Biochemist: The target is the Vibrio UPF0231 protein CAG55_06610: MEYQFIRNTLLGQYSVRCEMGFEVIARWLQDEIAAECTKIDQVMHLIKLAQQQPNQEQYLVGQEISLLIQGDEVTIQENILLQEQELLSDEAFGFYDCESFAQCGLDDFQQLLVGWRKFVTER

The starting antibody Fv, numbered sequentially along each chain, is: VH: EVQLVQSGAEVKKPGESLRISCKGSGYTFTSYHIEWVRQMPGKGLEWMGDIRPSKSQTTYSPSFQGHVTISADKSISTAYLQWSSLKASDTAMYYCARGMRIGRVTMQYWGQGTLVTVSS VL: DIVMTQTPLSLPVTPGEPASISCKSSQSSLENPQLLQYLTWYLQKPGQSPQLLIYWLSRRASGVPDRFSGSGSGTDFTLKISRVEAEDVGVYYCQNSLNNLVTFGQGTKLEIK

Modelled complex:
Amino acid sequence: MEYQFIRNTLLGQYSVRCEMGFEVIARWLQDEIAAECTKIDQVMHLIKLAQQQPNQEQYLVGQEISLLIQGDEVTIQENILLQEQELLSDEAFGFYDCESFAQCGLDDFQQLLVGWRKFVTER
Amino acid sequence: EVQLVQSGAEVKKPGESLRISCKGSGYTFTSYHIEWVRQMPGKGLEWMGDIRPSKSQTTYSPSFQGHVTISADKSISTAYLQWSSLKASDTAMYYCARGMRIGRVTMQYWGQGTLVTVSS
Amino acid sequence: DIVMTQTPLSLPVTPGEPASISCKSSQSSLENPQLLQYLTWYLQKPGQSPQLLIYWLSRRASGVPDRFSGSGSGTDFTLKISRVEAEDVGVYYCQNSLNNLVTFGQGTKLEIK
Repeated sequence: MEYQFIRNTLLGQYSVRCEMGFEVIARWLQDEIAAECTKIDQVMHLIKLAQQQPNQEQYLVGQEISLLIQGDEVTIQENILLQEQELLSDEAFGFYDCESFAQCGLDDFQQLLVGWRKFVTER
Repeated sequence: EVQLVQSGAEVKKPGESLRISCKGSGYTFTSYHIEWVRQMPGKGLEWMGDIRPSKSQTTYSPSFQGHVTISADKSISTAYLQWSSLKASDTAMYYCARGMRIGRVTMQYWGQGTLVTVSS
Repeated sequence: DIVMTQTPLSLPVTPGEPASISCKSSQSSLENPQLLQYLTWYLQKPGQSPQLLIYWLSRRASGVPDRFSGSGSGTDFTLKISRVEAEDVGVYYCQNSLNNLVTFGQGTKLEIK
């Protein structure tokens, strides 16, 4: 998984651009975590727990996008898919694309969070 | 459409073995946990344990550890609950349920139940 | 292990009136914040399998009317029905989980009086 962190100094905002297939991870990081170090540290704690206790599910409910860790597999998913509503529209095949669901390895995810923490704390 | 279809009612004698089944359809079987729940006549729900079929990983309630075996056959999308030696106190309704993708212990879809009667 | 204690165990209600069911955990969500995310409510209508009602503390499952709401913090969790209808009869169960173990409350039987 490849990504780029972007600082918008005019707006005082941070953004993430991920490769195709991982756009929802970028949205989750930007919108659910943002630059809040307490939230970043909470996710880092869940990663540590998953490494120590791989048989335990770890998850973090977001407002619109949620995190799941099962063993070494990380899932980022829009909450609307969890209700198994028959696709929100008849063109809904796009909901299986990277805009609503993505998976990555735990090591890659950890590197993302370490990098993000460093990025948002440096001026 | 997600469905969990359980095997039919069983009438058994104490000491006999039994395996009941739960077949999932309408979803990717290996992506979700299957939970087993006991309901004794006139009583509430009791969690027995679960299985992650992709890894054959099981978790048992302490009350049921060593008393039942939970297993799955991924090739036919089926989970099993098994006793090696039934007791009269095993008389109950047994449900399987599929957990949510996030929050696996949240039982989103339920089977119709299998009534097991154990009597002399 | 976590213990979930429901009150009342029996709840006769007049149709159109509100109802409230309490579920108390033996451990606090202030010390274990994950208990908020695991807090779940089920309804078992007479002669039926249980069905999911509320998950993640307060989210309604698909098809559940908005007269049902869930809330709570600390050790105290509540399911509310703003106006009880005849179809709401059955047994309500709360559920929580800690350390990969799942625990149900004892159930609350809601009846029309």

Structural biologist: Every structure and binding effect we discuss is computed rather than measured.

Biochemist: Say we engineer light-chain Y38R and L39F into CDR-L1. Y38 lies against target Y59, while L39 has no steady target contact. Gain, loss, or no real change?

Structural biologist: A large predicted gain, making this the running best. R38 still meets target Y59, and F39 makes no steady contact. Heavy-chain R104 gains a hydrogen bond to the target N55 backbone, though light-chain Q37 and Y55 lose some contacts. Arginine may suit the nearby acidic target E57, but neither substitution is tested alone.

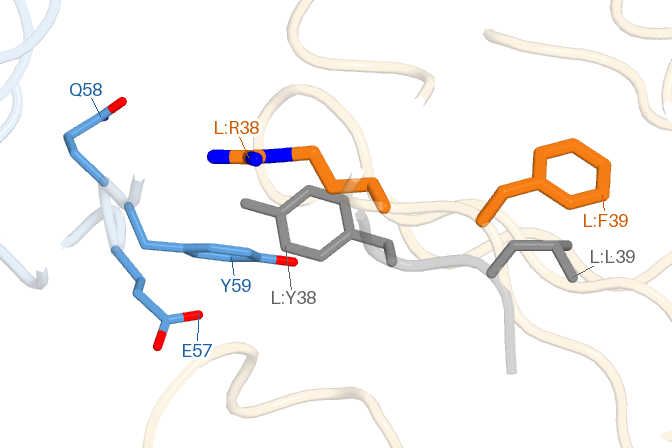
Light-chain Y38R and L39F beside target E57, Q58 and Y59, with old side chains gray, new ones orange and target residues blue. The close-ups each come from a single predicted structure, whose polar contacts are dashed; the text goes by what most predictions agree on, which may be fewer bonds.

Biochemist: What would you expect from heavy-chain R104K with light-chain N100T? R104, in CDR-H3, hydrogen-bonds to target N55 and E57; N100, in CDR-L3, rests against target Q56.

Structural biologist: Probably weaker binding than the running best. K104 keeps the E57 contacts but loses the N55 bond, and T100 still meets Q56. Lysine offers fewer hydrogen-bonding options than arginine, but either substitution could be responsible.

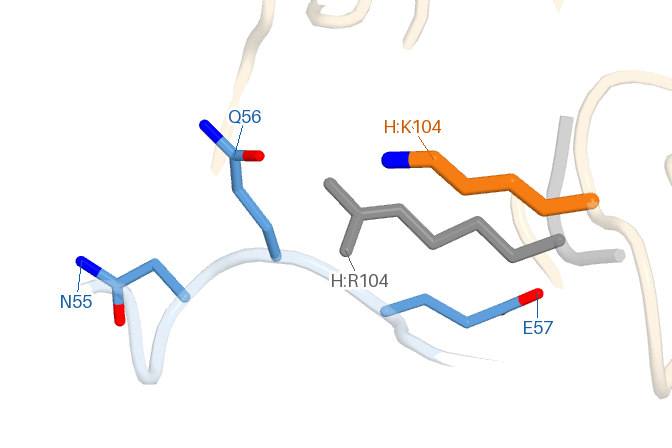
Heavy-chain R104K with target N55, Q56 and E57.

Biochemist: If we make heavy-chain T106V in CDR-H3 and light-chain L57A in CDR-L2, do we lose affinity? Neither original residue steadily contacts the target.

Structural biologist: Yes, predicted affinity falls sharply, and no reliable binding arrangement emerges. Contacts don't explain it; one of these residues may support a loop's shape.

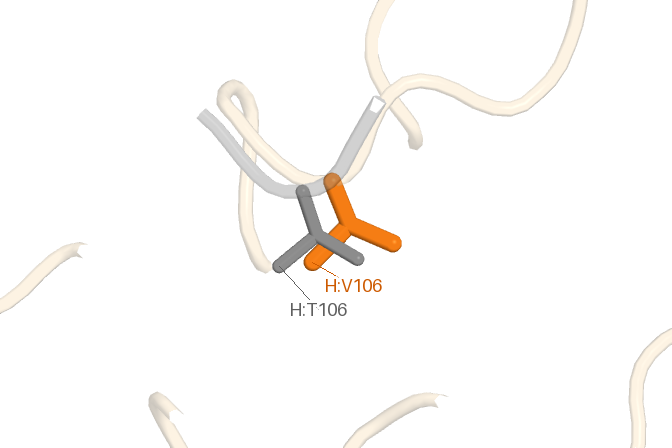
Heavy-chain T106V, with no target residue close enough to draw.

Biochemist: Suppose we introduce heavy-chain I102M and Q108N, both in CDR-H3. I102 nestles against target Y59, L68 and L82, and Q108 grazes L82. Gain, loss, or neither?

Structural biologist: A predicted loss. M102 keeps those partners and adds target S66, but the shorter N108 has no steady contact, and light-chain W56 loses target N79. Branched isoleucine may fit this hydrophobic patch better than flexible methionine, or glutamine's reach may matter.

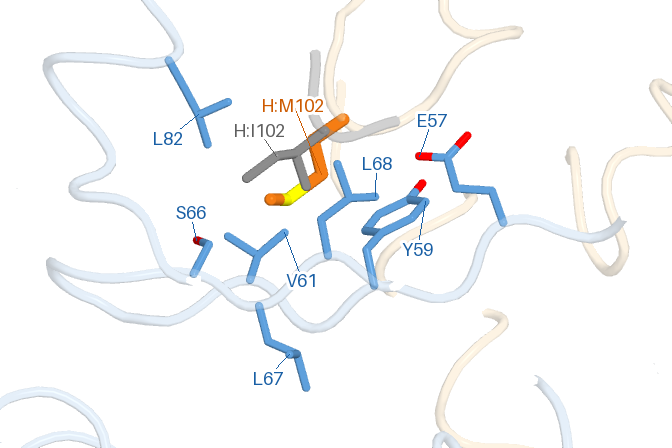
Heavy-chain I102M among target E57, Y59, V61, S66, L67, L68 and L82.

Biochemist: What should heavy-chain Q57E with T106V do to binding, if anything? Q57, in CDR-H2, hydrogen-bonds to target N55; T106 has no steady partner.

Structural biologist: Probably nothing, so the running best stays. The new glutamate only brushes N55, suggesting that bond is dispensable, and V106 makes no steady contact. Since T106V is tolerated here, light-chain L57A becomes the likelier cause of the earlier large loss.

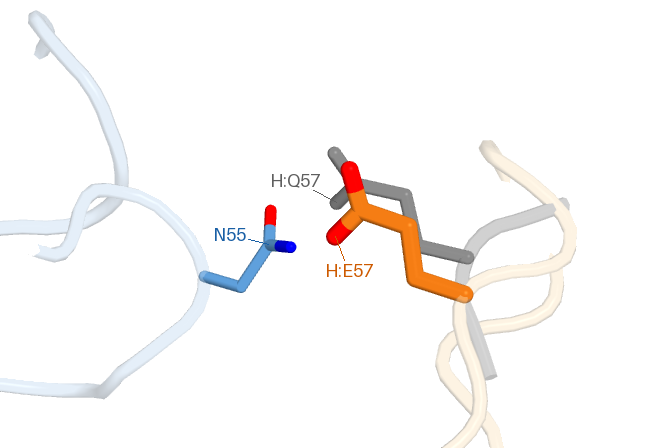
Heavy-chain Q57E beside target N55.

Biochemist: Do we lose affinity with heavy-chain G103S and Q108A? G103, in CDR-H3, hydrogen-bonds through its backbone to target E57, and Q108 lightly touches target L82.

Structural biologist: Yes, predicted affinity drops steeply, with no dependable model of the complex. Glycine may allow a backbone shape or close approach that serine cannot, although trimming Q108 could contribute.

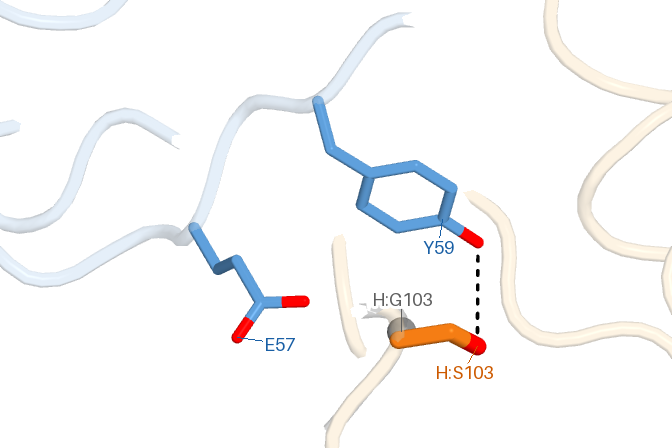
Heavy-chain G103S near target E57 and Y59.

Biochemist: Say we put heavy-chain M100W and R104K into CDR-H3. M100 has no steady target contact, while R104 bonds to target N55 and E57. Gain, loss, or no change?

Structural biologist: A large predicted loss, leaving the antibody's placement uncertain. The earlier design with R104K still docks, so I suspect the bulky tryptophan crowds the loop.

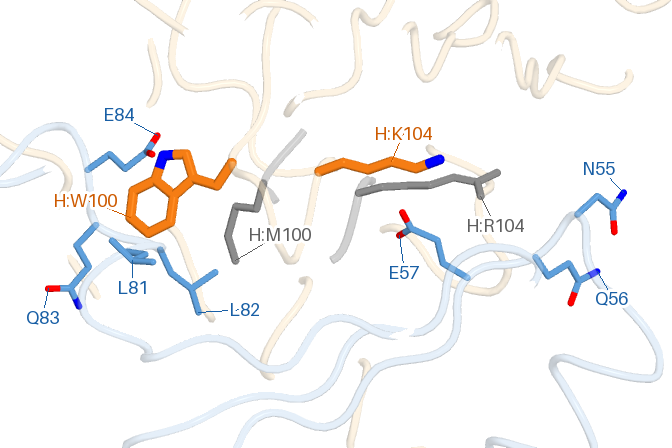
Heavy-chain R104K and M100W with target N55, Q56, E57 and L81 through E84.

Biochemist: What do you expect of heavy-chain G103T with light-chain N100Y? G103 makes the backbone bond to target E57, and N100 sits against target Q56.

Structural biologist: Probably much weaker binding; the prediction finds no convincing complex. This again fits a need for glycine at heavy-chain 103, though tyrosine might also be too large beside Q56.

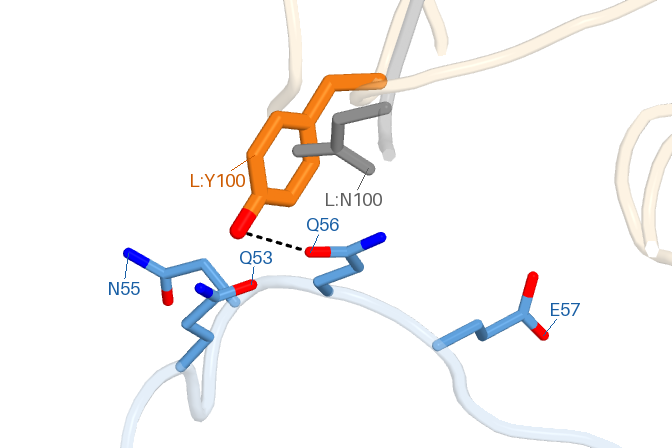
Light-chain N100Y near target Q53, N55, Q56 and E57.

Biochemist: If we make heavy-chain V105Q and light-chain R38F, does affinity fall? V105, in CDR-H3, lacks a steady target contact; R38 leans on target Y59.

Structural biologist: Yes, heavily in the prediction, and no binding mode is trustworthy. Phenylalanine removes the charge and hydrogen-bond donors near target E57, a plausible cause, but this design alone cannot clear V105Q.

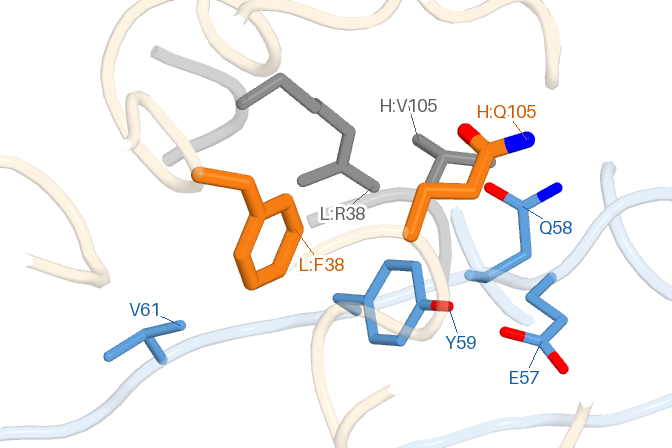
Light-chain R38F and heavy-chain V105Q with target E57, Q58, Y59 and V61.

Biochemist: Say we combine heavy-chain T58I, in CDR-H2, with V105Q. Neither original residue steadily touches the target. Gain, loss, or no real change?

Structural biologist: A predicted gain, and both substitutions enter the running best. Neither new residue makes steady contact, yet light-chain Q37 regains packing and a hydrogen bond with target Y59, and light-chain R38 bonds to the target E57 backbone. The effect seems indirect, perhaps through loop positioning, and I can't divide the credit. It also points to R38F as the previous design's problem.

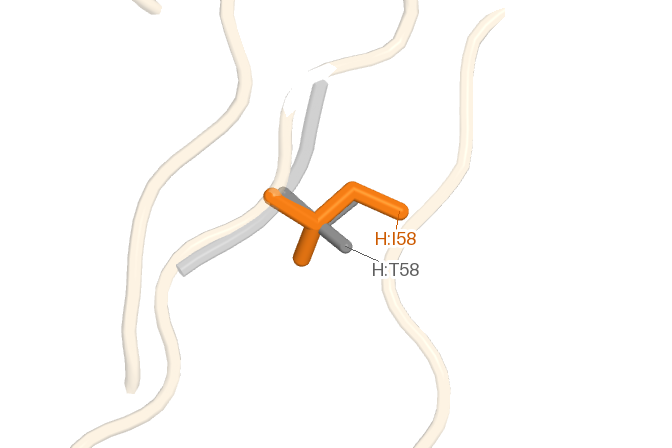
Heavy-chain T58I, with no target residue near enough to show.

Biochemist: How would heavy-chain T28L and R104H affect binding? T28, in CDR-H1, skims target L88, and R104 still engages target N55 and E57.

Structural biologist: Probably very little, so neither is kept. L28 meets target D90. H104 loses N55 but retains the E57 contacts and adds a hydrogen bond there, while light-chain N100 loses its own bond to E57. These changes may offset one another, and the N55 bond appears nonessential.

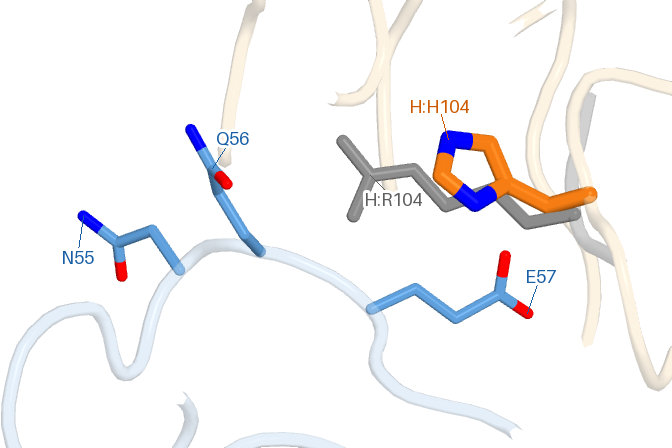
Heavy-chain R104H with target N55, Q56 and E57.

Biochemist: Do heavy-chain H33Y and light-chain R59Y cost affinity? H33, in CDR-H1, grazes target Q70; R59, in CDR-L2, hydrogen-bonds to the target G62 backbone.

Structural biologist: No, predicted affinity holds, and the running best stands. Heavy-chain Y33 brushes target N55 and Q70. The light-chain tyrosine trades the G62 bond for faint contacts with target V61, G62, Q63 and N79. Other contacts shift too, so these positions seem fairly forgiving.

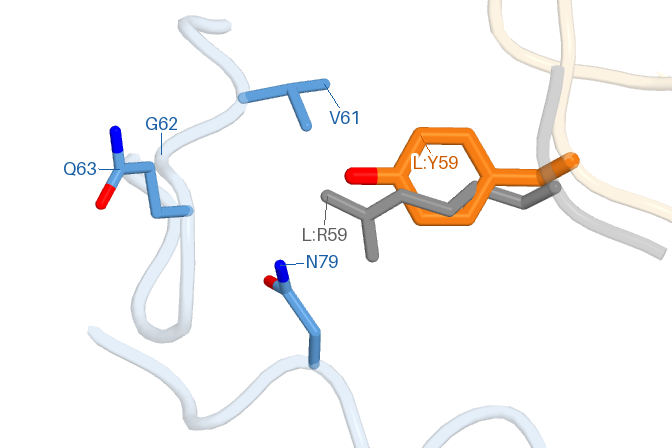
Light-chain R59Y near target V61, G62, Q63 and N79.

Biochemist: Suppose we engineer heavy-chain G103H and light-chain Q34M. G103 bonds to target E57, while Q34, in CDR-L1, lightly touches target Q42, L46, Y59 and L60. Gain, loss, or neither?

Structural biologist: A large predicted loss, without a credible docked structure. Serine, threonine and histidine at heavy-chain 103 all accompany this result, suggesting there is no room for a side chain. Each comes with another substitution, though, so Q34M's own effect is unknown.

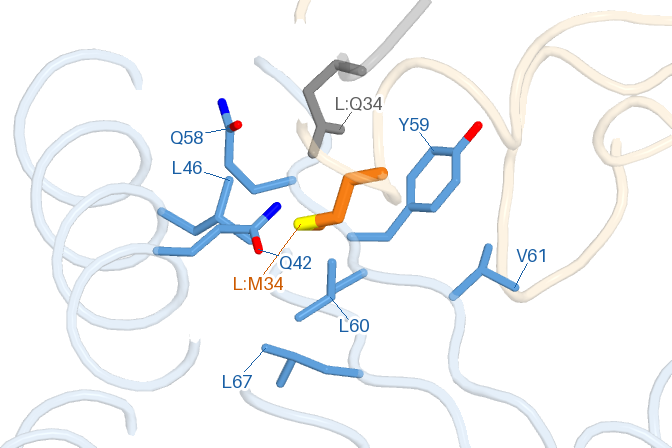
Light-chain Q34M, laid onto the earlier design's pose, with target Q42, L46, Q58, Y59, L60, V61 and L67.

Biochemist: What would you expect from light-chain A61S and N100T? A61, in CDR-L2, just reaches target Q83. N100 now lies against target Q56 and E57 and bonds to the E57 backbone.

Structural biologist: Probably weaker binding. S61 has no steady contact, and T100 keeps only Q56. Both designs containing N100T fare worse, so asparagine's longer amide side chain may suit this spot, though it is never changed alone.

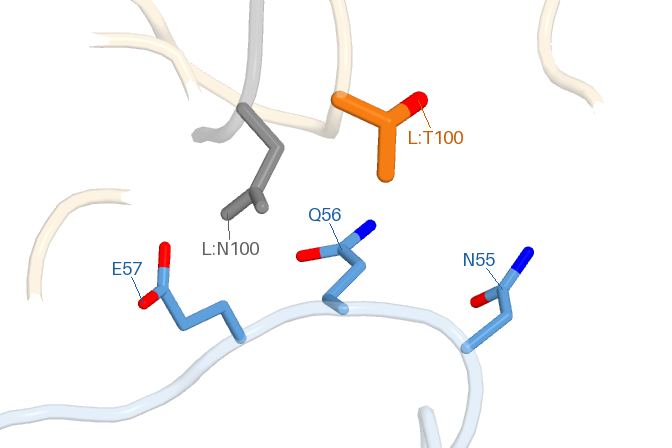
Light-chain N100T beside target N55, Q56 and E57.

Biochemist: Which design is best overall?

Structural biologist: The one with light-chain Y38R and L39F plus heavy-chain T58I and V105Q. It is predicted to bind far better than the start, with moderate confidence in the modelled interface. Its sequence is: VH: EVQLVQSGAEVKKPGESLRISCKGSGYTFTSYHIEWVRQMPGKGLEWMGDIRPSKSQITYSPSFQGHVTISADKSISTAYLQWSSLKASDTAMYYCARGMRIGRQTMQYWGQGTLVTVSS VL: DIVMTQTPLSLPVTPGEPASISCKSSQSSLENPQLLQRFTWYLQKPGQSPQLLIYWLSRRASGVPDRFSGSGSGTDFTLKISRVEAEDVGVYYCQNSLNNLVTFGQGTKLEIK

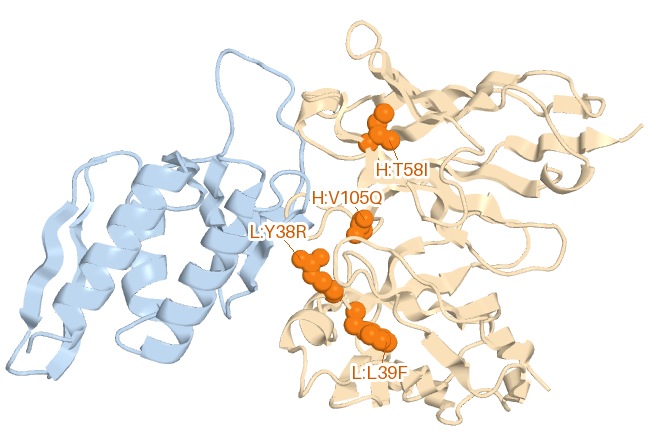
The final complex, with the target pale blue, the binder pale orange and side chains that differ from the start as orange spheres.

Biochemist: So what does this target want from a binder?

Structural biologist: The predictions favor hydrogen bonds along the target backbone from N55 to G62, with hydrophobic packing alongside. Target E57 is central, engaging heavy-chain G103 and R104 and light-chain R38 and N100. That suggests glycine at heavy-chain 103, arginine or histidine at 104, arginine at light-chain 38 and a small amide at light-chain 100. Light-chain Q37 supplies amide bonds to the backbone of target Y59 and V61.

For packing, they favor branched heavy-chain I102 against target Y59, L68 and L82, and aromatic light-chain W56 against target V61, N79 and L82. Heavy-chain Q108 reaches the L82 backbone, and heavy-chain R101 forms a salt bridge with target E73, although R101, W56 and Q37 are never varied.

With the caution that substitutions come in pairs, the predictions argue against any side chain at heavy-chain 103, bulk at heavy-chain 100, phenylalanine at light-chain 38, threonine or tyrosine at light-chain 100, and shortening heavy-chain Q108 or light-chain L57.